Biochemist: The target is a ribonuclease P protein component from Chloroflexota: MKLSRSQMMCRPSDFEEIFSQGSRYSCSIMTIWIKPNPNVPTKIGFSVNRKIGNSVNRNLVRRRLRESLRKLMPDQGWTLFISAKPIIVKRTFNQILSDLKNILFSHGVSL

The starting design is a 65-residue minibinder: MSEEARRILEEYRRLARFYRRAKERGRNYPGDEGIEDMVAYARRFFREKMREAGIPEWLIDLADQ

Predicted structure:
């Protein structure tokens, strides 16, 4: 998946649907909402706010999340939002990728 | 220009109202800690869209209230 600007969550219905109809999963490094959305492009949003750390650490976390989702998500069929937790700065890229892979595959995501 | 900008502003106001109600629900259901992050993401995204549509900052700030 390219994760271009067109793949970002942007419509009010995207947020309303994932909040009301999505599956929520929370672990030590993140909370994730995920919903199947067949026949539409995959849409992704994630938040890495100031509670996570300084700007250098936040940008690193955003880059790692973006790269992990590029590897794991198909181009179509999903709406996904991730809220990062502070401990995520202490994880390596491979740990973040592994955690995301396990969560996404358990919810039926496959390439 | 003004019609497209008006449409975007109206869409943001609907989203803002929805997320205000969702935040209130989250306070009544502890453990839904990511909803404020989702709201902040949406606000940031729509503020950018309003700027791209030529809506002035003072009007964007007013719509945020």
């Amino acid at each position: 998946m390219k994760l271009s600007r067109s793949q970002m969550m942007c419509r009010p219905s995207d947020f309303e649907e994932i909040f009301s109809q999505g599956s929520r999963y929370s672990c030590s490094i993140m909370t994730i909402w995920i919903k199947p959305n067949p026949n539409v492009p995959t849409k992704i949003g994630f938040s890495v706010n100031r509670k996570i750390g300084n700007s250098v650490n936040r940008n690193l976390v955003r880059r790692r999340l973006r790269e992990s989702l590029r590897k794991l998500m198909p181009d179509q069929g999903w709406t996904l939002f991730i809220s990062a937790k502070p401990i995520i700065v202490k994880r390596t890229f491979n740990q973040i990728l592994s955690d995301l892979k396990n969560i996404l595959f358990s919810h039926g995501v496959s390439l | 220009m003004s019609e497209e900008a008006r449409r975007i502003l109206e869409e943001y106001r609907r989203l803002a109202r929805f997320y205000r109600r969702a935040k209130e629900r989250g306070r009544n259901y502890p453990g839904d800690e990511g909803i404020e992050d989702m709201v902040a993401y949406a606000r940031r995204f729509f503020r950018e869209k309003m700027r791209e549509a030529g809506i002035p900052e003072w009007l964007i700030d007013l719509a945020d209230q």

Where does it sit?

Structural biologist: Two binder helices cover the target's helical Pro12, Phe15 and Phe19 and its strand residues Trp33 and Phe81, with polar Arg24, Ser47 and Ser83 alongside. All structures and binding effects here are computed, not measured. Each step is compared with the parent, the best design so far, and swaps are always in the binder.

Biochemist: First come Arg25Gln and Tyr41Arg. In the first helix, Arg25 touches target Phe19; in the second, Tyr41 lies against target Met9, Phe15, Gly45 and Phe81.

Structural biologist: Predicted binding is reduced, and no reliable pose emerges. Arginine probably brings an awkward charge onto a greasy surface.

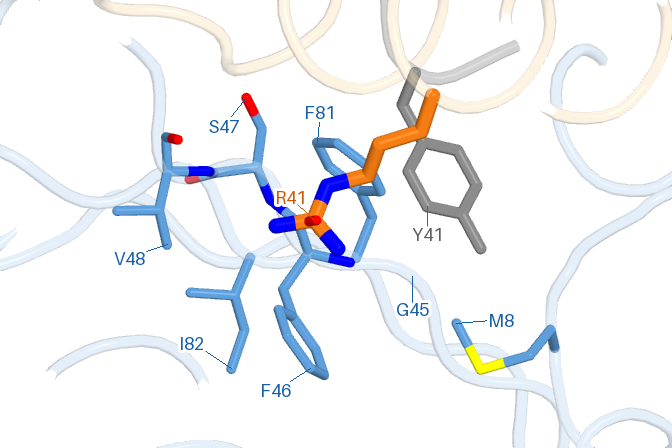
Tyr41Arg overlaid on the parent's pose near target Ser47 and Phe81, with the old side chain gray, the new orange and target residues blue. These views use one predicted model apiece and draw its polar contacts as dashes; only those that persist from model to model count as bonds in the text.

Biochemist: What about Tyr19Asp, Arg25Leu and Met38Gln? Tyr19 has no lasting contact, Arg25 meets target Phe19, and second-helix Met38 nestles among target Phe15, Ile18, Trp33 and Phe81.

Structural biologist: They are predicted to destabilize the complex, leaving its placement uncertain. Burying glutamine's amide among hydrophobic groups may be the cost.

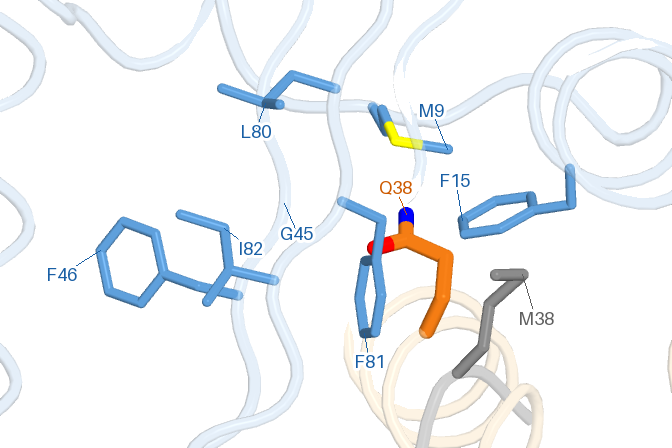
Met38Gln overlaid on the parent's pose near target Phe15 and Phe81.

Biochemist: Next, Tyr19Phe, Gly34Gln and Ile35Arg. Tyr19 lacks a steady partner, Gly34 grazes target Trp33, Phe81 and Ser83, and Ile35 rests on target Phe19.

Structural biologist: Predicted binding is improved, making this the parent. Binder Phe19 and Arg35 both lean on target Phe19, and Arg35 hydrogen-bonds to its backbone, despite the like charge of target Arg24 nearby. Gln34 hydrogen-bonds to that arginine and covers target Thr31, Trp33 and Ser83. Any of the three could contribute.

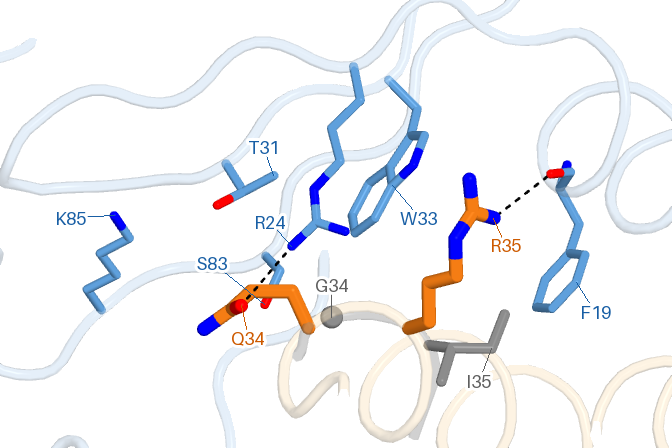
Gly34Gln and Ile35Arg with target Phe19, Arg24, Thr31 and Trp33.

Biochemist: And Asp32Trp with Tyr41Asp? Asp32, in the loop, forms a salt bridge with target Arg24, while Tyr41 now contacts target Phe15, Phe46, Ser47 and Phe81.

Structural biologist: The pair is computed to be unfavorable, and the binder shifts. Trp32 moves onto target Phe19, while Asp41 touches target Phe81 and hydrogen-bonds to Ser83. That bond probably cannot repay the lost aromatic packing.

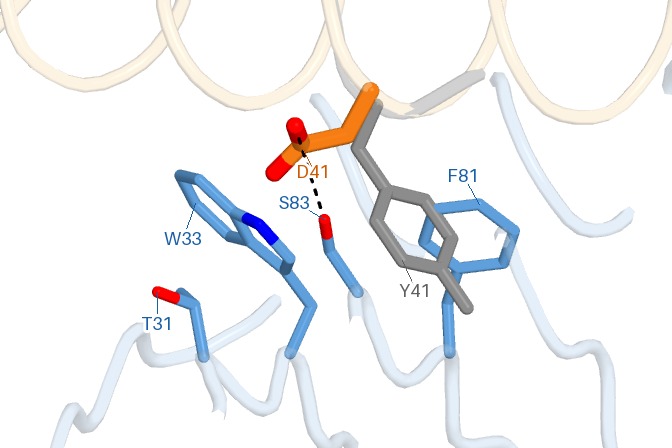
Tyr41Asp near target Phe81 and Ser83, with the parent overlaid on the new pose.

Biochemist: Consider Glu11Lys and Phe45Tyr. Glu11, in the first helix, touches target Pro12; Phe45, in the second, touches target Cys10.

Structural biologist: Predicted binding is greatly reduced, with no dependable pose. Lysine may be repelled by target Arg11, or tyrosine's hydroxyl may lack a partner.

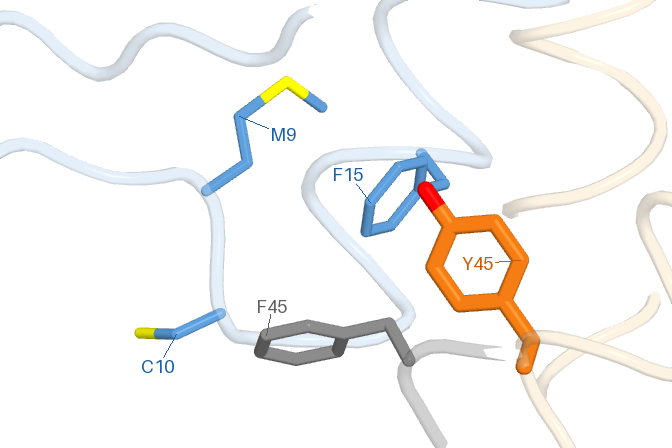
Phe45Tyr overlaid on the parent's pose near target Met9, Cys10 and Phe15.

Biochemist: How about Ile8Leu, Arg25Ala and Tyr41Phe? Neither Ile8 nor Arg25 holds a contact in this parent; Tyr41 sits against target Phe15, Phe46, Ser47 and Phe81.

Structural biologist: These are predicted to stabilize the complex greatly, and all carry forward. Leu8 reaches target Pro12, Ala25 stays free, and Phe41 keeps target Phe15, Ser47 and Phe81. Binder Glu11 gains a salt bridge to target Arg11, and binder Asp37 a hydrogen bond to target Ser47. Shedding a hydroxyl may make the ring easier to bury, though no swap is isolated.

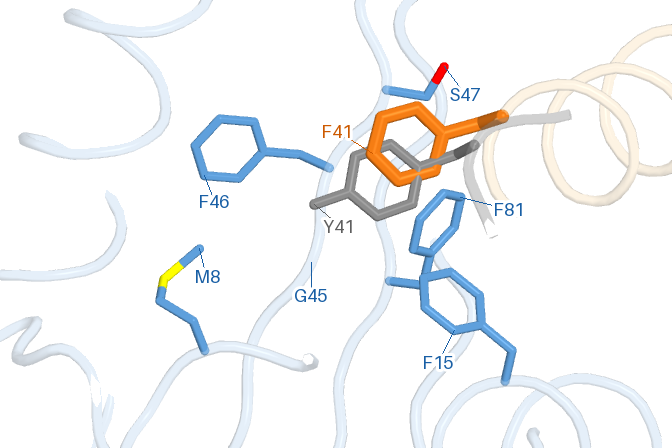
Tyr41Phe with target Phe15, Ser47 and Phe81.

Biochemist: Now Asp32Phe, Arg35Phe and Phe46Leu. Asp32 pairs with target Arg24, Arg35 holds target Phe19, and binder Phe46 spans target Cys10, Arg11, Pro12 and Phe15.

Structural biologist: The set is computed to be highly unfavorable. Phe32 finds no partner, Phe35 keeps the packing without the backbone hydrogen bond, and Leu46 reaches only target Pro12 and Phe15. Lost polar links and thinner coverage may both matter.

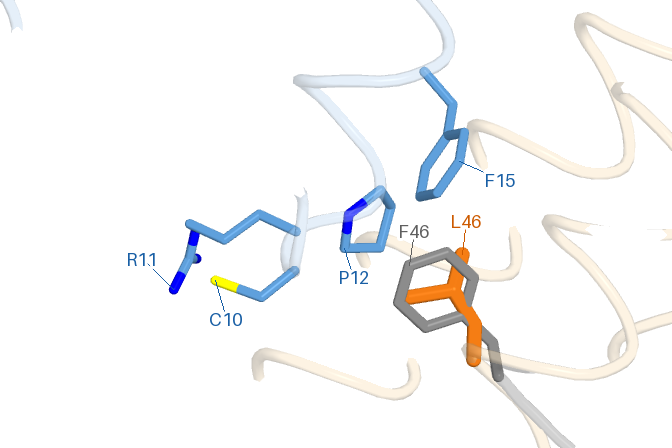
Phe46Leu with target Cys10, Arg11, Pro12 and Phe15.

Biochemist: What of Phe41Met and Phe46Gln? The first ring contacts target Phe15, Ser47 and Phe81; the second, target Cys10 through Pro12 and Phe15.

Structural biologist: Predicted binding is sharply reduced, and the pose is unresolved. Flexible chains probably replace broad, rigid rings poorly here.

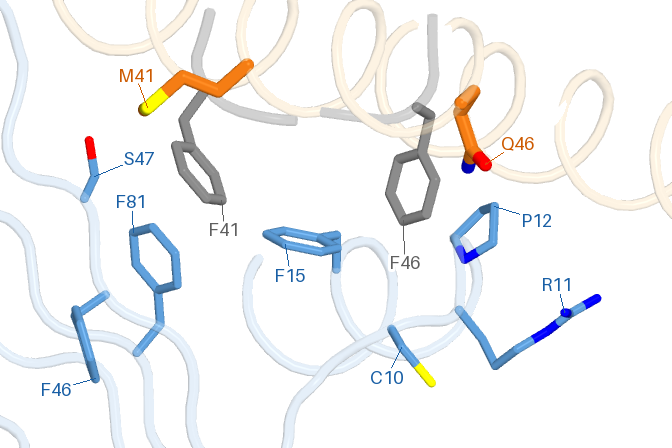
Phe41Met and Phe46Gln overlaid on the parent's pose near target Pro12, Phe15 and Phe81.

Biochemist: Take Glu11Arg, Glu33His and Phe41Val. Glu11 pairs with target Arg11, Glu33 brushes target Lys51, and Phe41 lies on target Phe15, Ser47 and Phe81.

Structural biologist: They are predicted to destabilize the complex severely, with no trustworthy placement. Charge reversal opposite target Arg11 and a gap left by the small valine are both plausible causes.

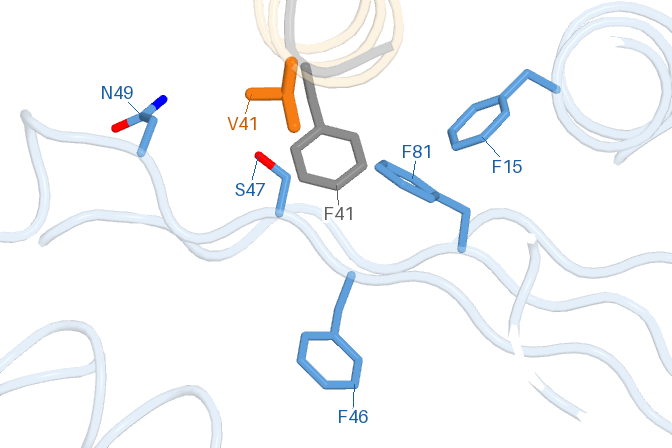
Phe41Val overlaid on the parent's pose near target Phe15, Ser47 and Phe81.

Biochemist: And Tyr29Arg with Gln34Ala? Tyr29, in the loop, has no stable contact. Gln34 now touches target Thr31 and hydrogen-bonds to Ser83.

Structural biologist: This is computed to be favorable and becomes the parent. Ala34 fits against target Thr31 and Trp33, while Arg29 remains unengaged. Alanine's liking for helices might outweigh the lost hydrogen bond, but the contacts alone don't explain the gain.

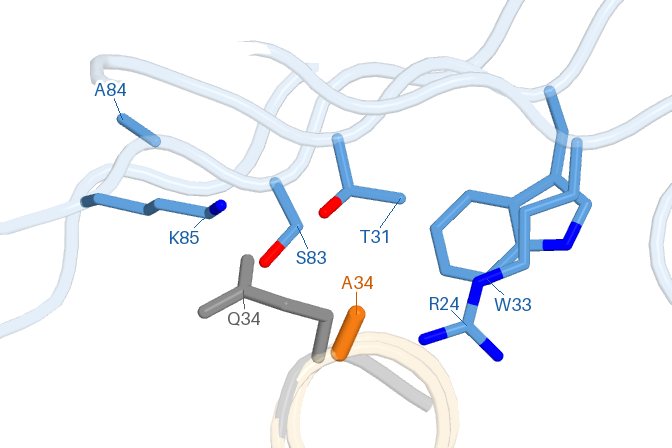
Gln34Ala with target Thr31, Trp33 and Ser83.

Biochemist: Then Glu11Ile, Met38Glu and Phe41Leu? Glu11 meets target Arg11 and Pro12; Met38, target Ile18, Phe19, Trp33 and Phe81; Phe41, target Phe15, Ser47 and Phe81.

Structural biologist: Predicted binding is much reduced, and no pose is convincing. Glutamate at 38 is a likely culprit, since stripping water from a charge is costly.

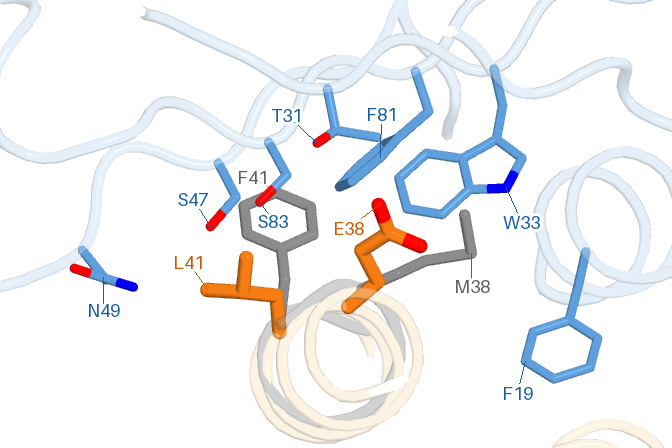
Met38Glu and Phe41Leu overlaid on the parent's pose near target Phe19, Trp33 and Phe81.

Biochemist: Next are Arg14Lys, Phe41Leu and Ala42Leu. Arg14 forms a salt bridge with target Glu16, and both Phe41 and Ala42 touch target Phe15.

Structural biologist: Together they are computed to be strongly unfavorable. Lys14 loses the bridge, and Leu41 trades target Phe15 for Met9. Leu42 still meets target Phe15, but binder Leu15 no longer does, perhaps through crowding.

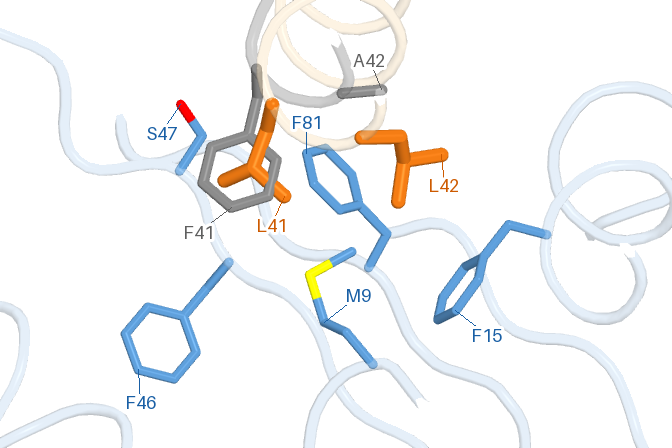
Phe41Leu and Ala42Leu with target Met9, Phe15 and Phe81.

Biochemist: What happens with Glu11Ala, Arg44Gln and Phe46Gln? Glu11 pairs with target Arg11, Arg44 skims target Ser47, and binder Phe46 covers target Cys10 through Pro12 and Phe15.

Structural biologist: They are predicted to destabilize the complex. Ala11 keeps only target Pro12, and Gln44 makes no steady contact. Gln46 touches target Pro12 and hydrogen-bonds to the Cys10 backbone, perhaps partly offsetting the missing ring. The milder loss suggests that Phe41Met added to the earlier one with Phe46Gln.

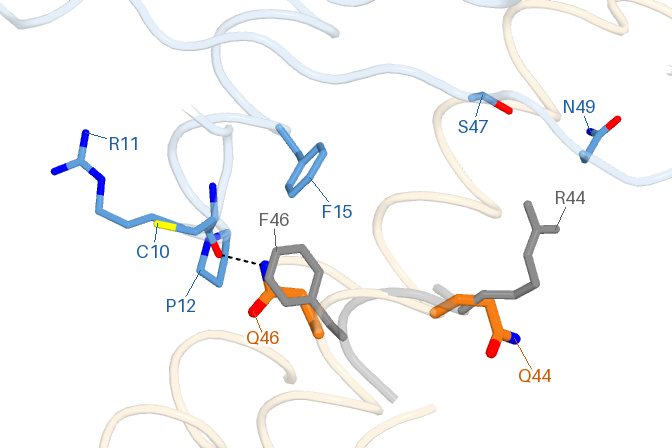
Phe46Gln and Arg44Gln with target Cys10, Pro12 and Ser47.

Biochemist: Consider Tyr12Leu, Arg14Phe and Phe19Trp in the first helix. Tyr12 grazes target Pro12, Arg14 pairs with target Glu16, and binder Phe19 meets target Phe19.

Structural biologist: Predicted binding is heavily reduced. Leu12 is disengaged, and Phe14 touches target Glu16 without balancing its charge. Trp19 reaches target Phe15 and Phe19, but binder Leu15 loses target Phe15 and Glu16, so the added bulk may disturb neighboring packing.

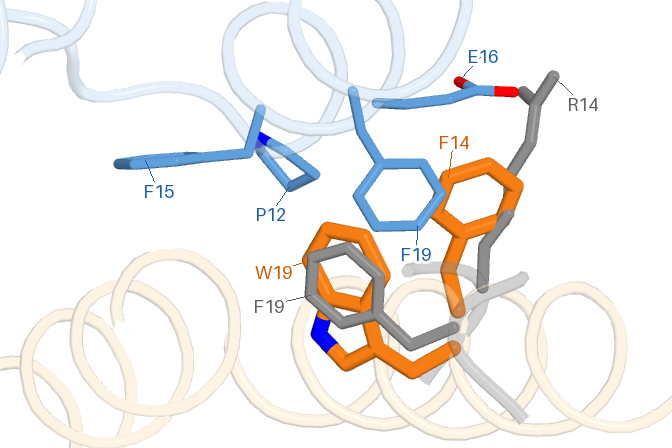
Phe19Trp and Arg14Phe with target Phe15, Glu16 and Phe19.

Biochemist: And Phe19Trp, Arg27Ile and Ala42Phe? Binder Phe19 rests on target Phe19, loop residue Arg27 just reaches it, and Ala42 faces target Phe15.

Structural biologist: The combination is computed to be very unfavorable. Trp19 and Ile27 both contact target Phe19, and Phe42 extends across target Phe15, Ile18 and Phe81. However, binder Met38 loses target Ile18 and binder Arg14 loses its salt bridge. As with leucine, position 42 may be overfilled.

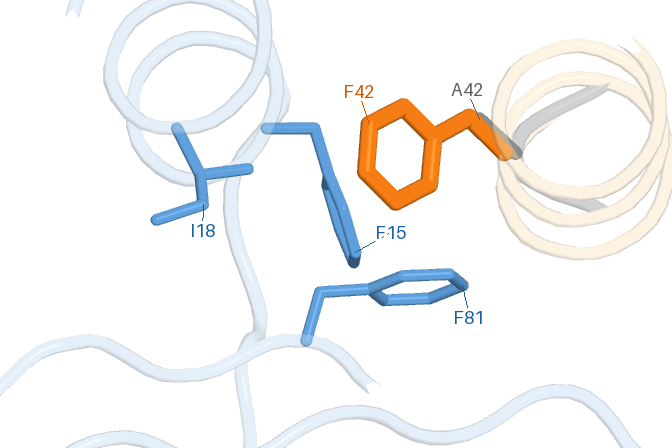
Ala42Phe with target Phe15, Ile18 and Phe81.

Biochemist: How about Glu11Gln, Met38Asp and Phe41Tyr? Glu11 pairs with target Arg11, while Met38 and Phe41 share target Phe81 and flank it at Trp33 and Phe15, respectively.

Structural biologist: These are predicted to destabilize the complex greatly, and the pose is uncertain. Earlier parents accommodate Tyr41, so suspicion falls more on burying aspartate, alongside neutralizing Glu11.

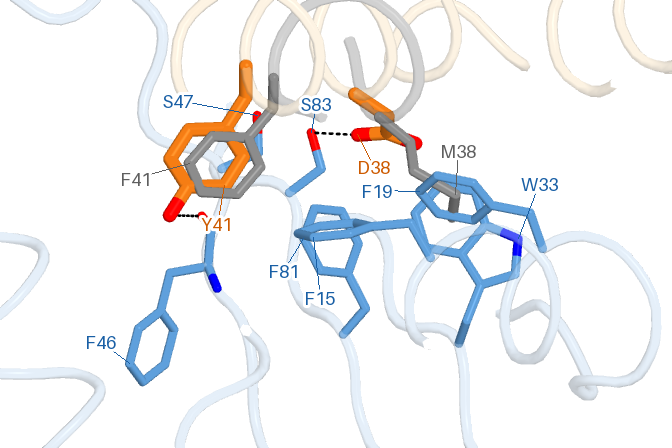
Phe41Tyr and Met38Asp overlaid on the parent's pose near target Phe15, Trp33 and Phe81.

Biochemist: Now Leu15Phe, Phe19Asn and Phe41Gln. Leu15 contacts target Pro12, Phe15 and Glu16; binder Phe19, target Phe19; and Phe41, target Phe15, Ser47 and Phe81.

Structural biologist: Predicted binding is steeply reduced, without a credible pose. Amides probably suit these aromatic surfaces poorly, and the larger residue at 15 may not fit.

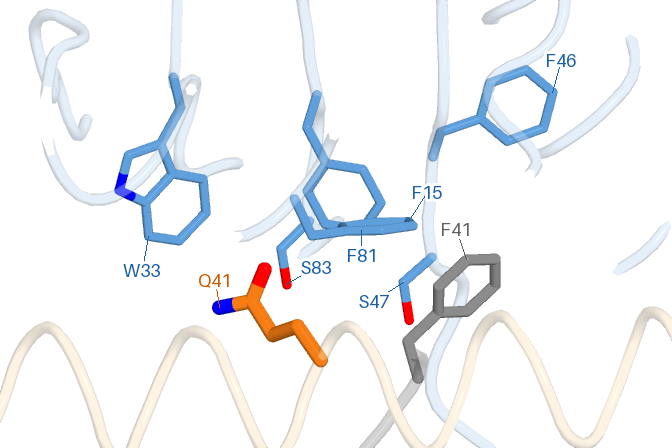
Phe41Gln with target Phe15, Ser47 and Phe81.

Biochemist: What about Glu11Asp, Leu15Met and Asn28Ser? Glu11 meets target Arg11 and Pro12, Leu15 meets target Pro12, Phe15 and Glu16, and loop residue Asn28 brushes target Phe19.

Structural biologist: Predicted binding is essentially unchanged, so the parent stays. Asp11 keeps target Pro12 without the salt bridge, Met15 keeps target Pro12 and Glu16, and Ser28 is free. Retaining charge and hydrophobic character may be enough; that bridge appears dispensable.

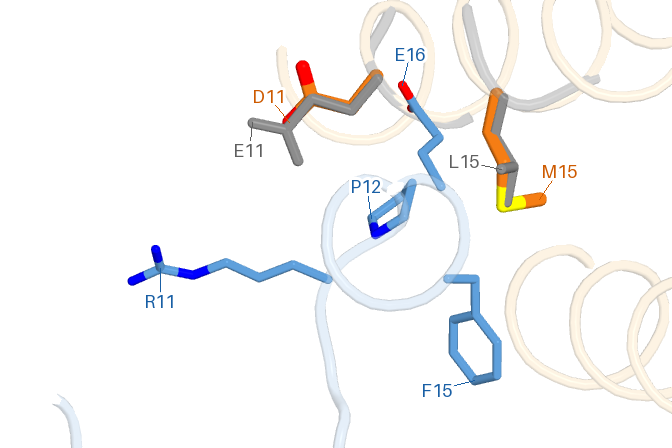
Leu15Met and Glu11Asp with target Arg11, Pro12, Phe15 and Glu16.

Biochemist: Which design is best overall?

Structural biologist: The one carrying Ile8Leu, Tyr19Phe, Arg25Ala, Tyr29Arg, Gly34Ala, Ile35Arg and Tyr41Phe. Its modelled interface is confident, and predicted binding is greatly improved over the start: MSEEARRLLEEYRRLARFFRRAKEAGRNRPGDEAREDMVAFARRFFREKMREAGIPEWLIDLADQ

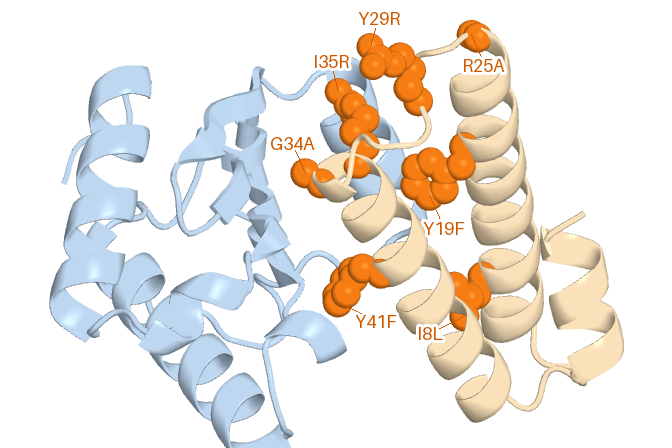
The final complex, with the target pale blue, the binder pale orange and side chains that differ from the start as orange spheres.

Biochemist: So what does this target want?

Structural biologist: The predictions favor a closely fitted hydrophobic center, though grouped swaps make each preference an inference. Binder Met38 and Phe41 cover the aromatic patch around target Phe81, with small Ala34 and Ala42 beside them. Binder Leu8, Leu15, Phe45 and Phe46 cover the stretch from target Cys10 to Phe15, and binder Phe18, Phe19 and Arg35 surround target Phe19.

Around that center, they favor an acid at binder 11 near target Arg11, binder Arg14 opposite target Glu16, binder Asp32 opposite target Arg24, and binder Asp37 hydrogen-bonding to target Ser47, Asn49 and Ser83. They argue against polar or charged side chains at binder 38, nonaromatic ones at 41 and 46, positive charge at 11, tryptophan at 19 and bulk at 42.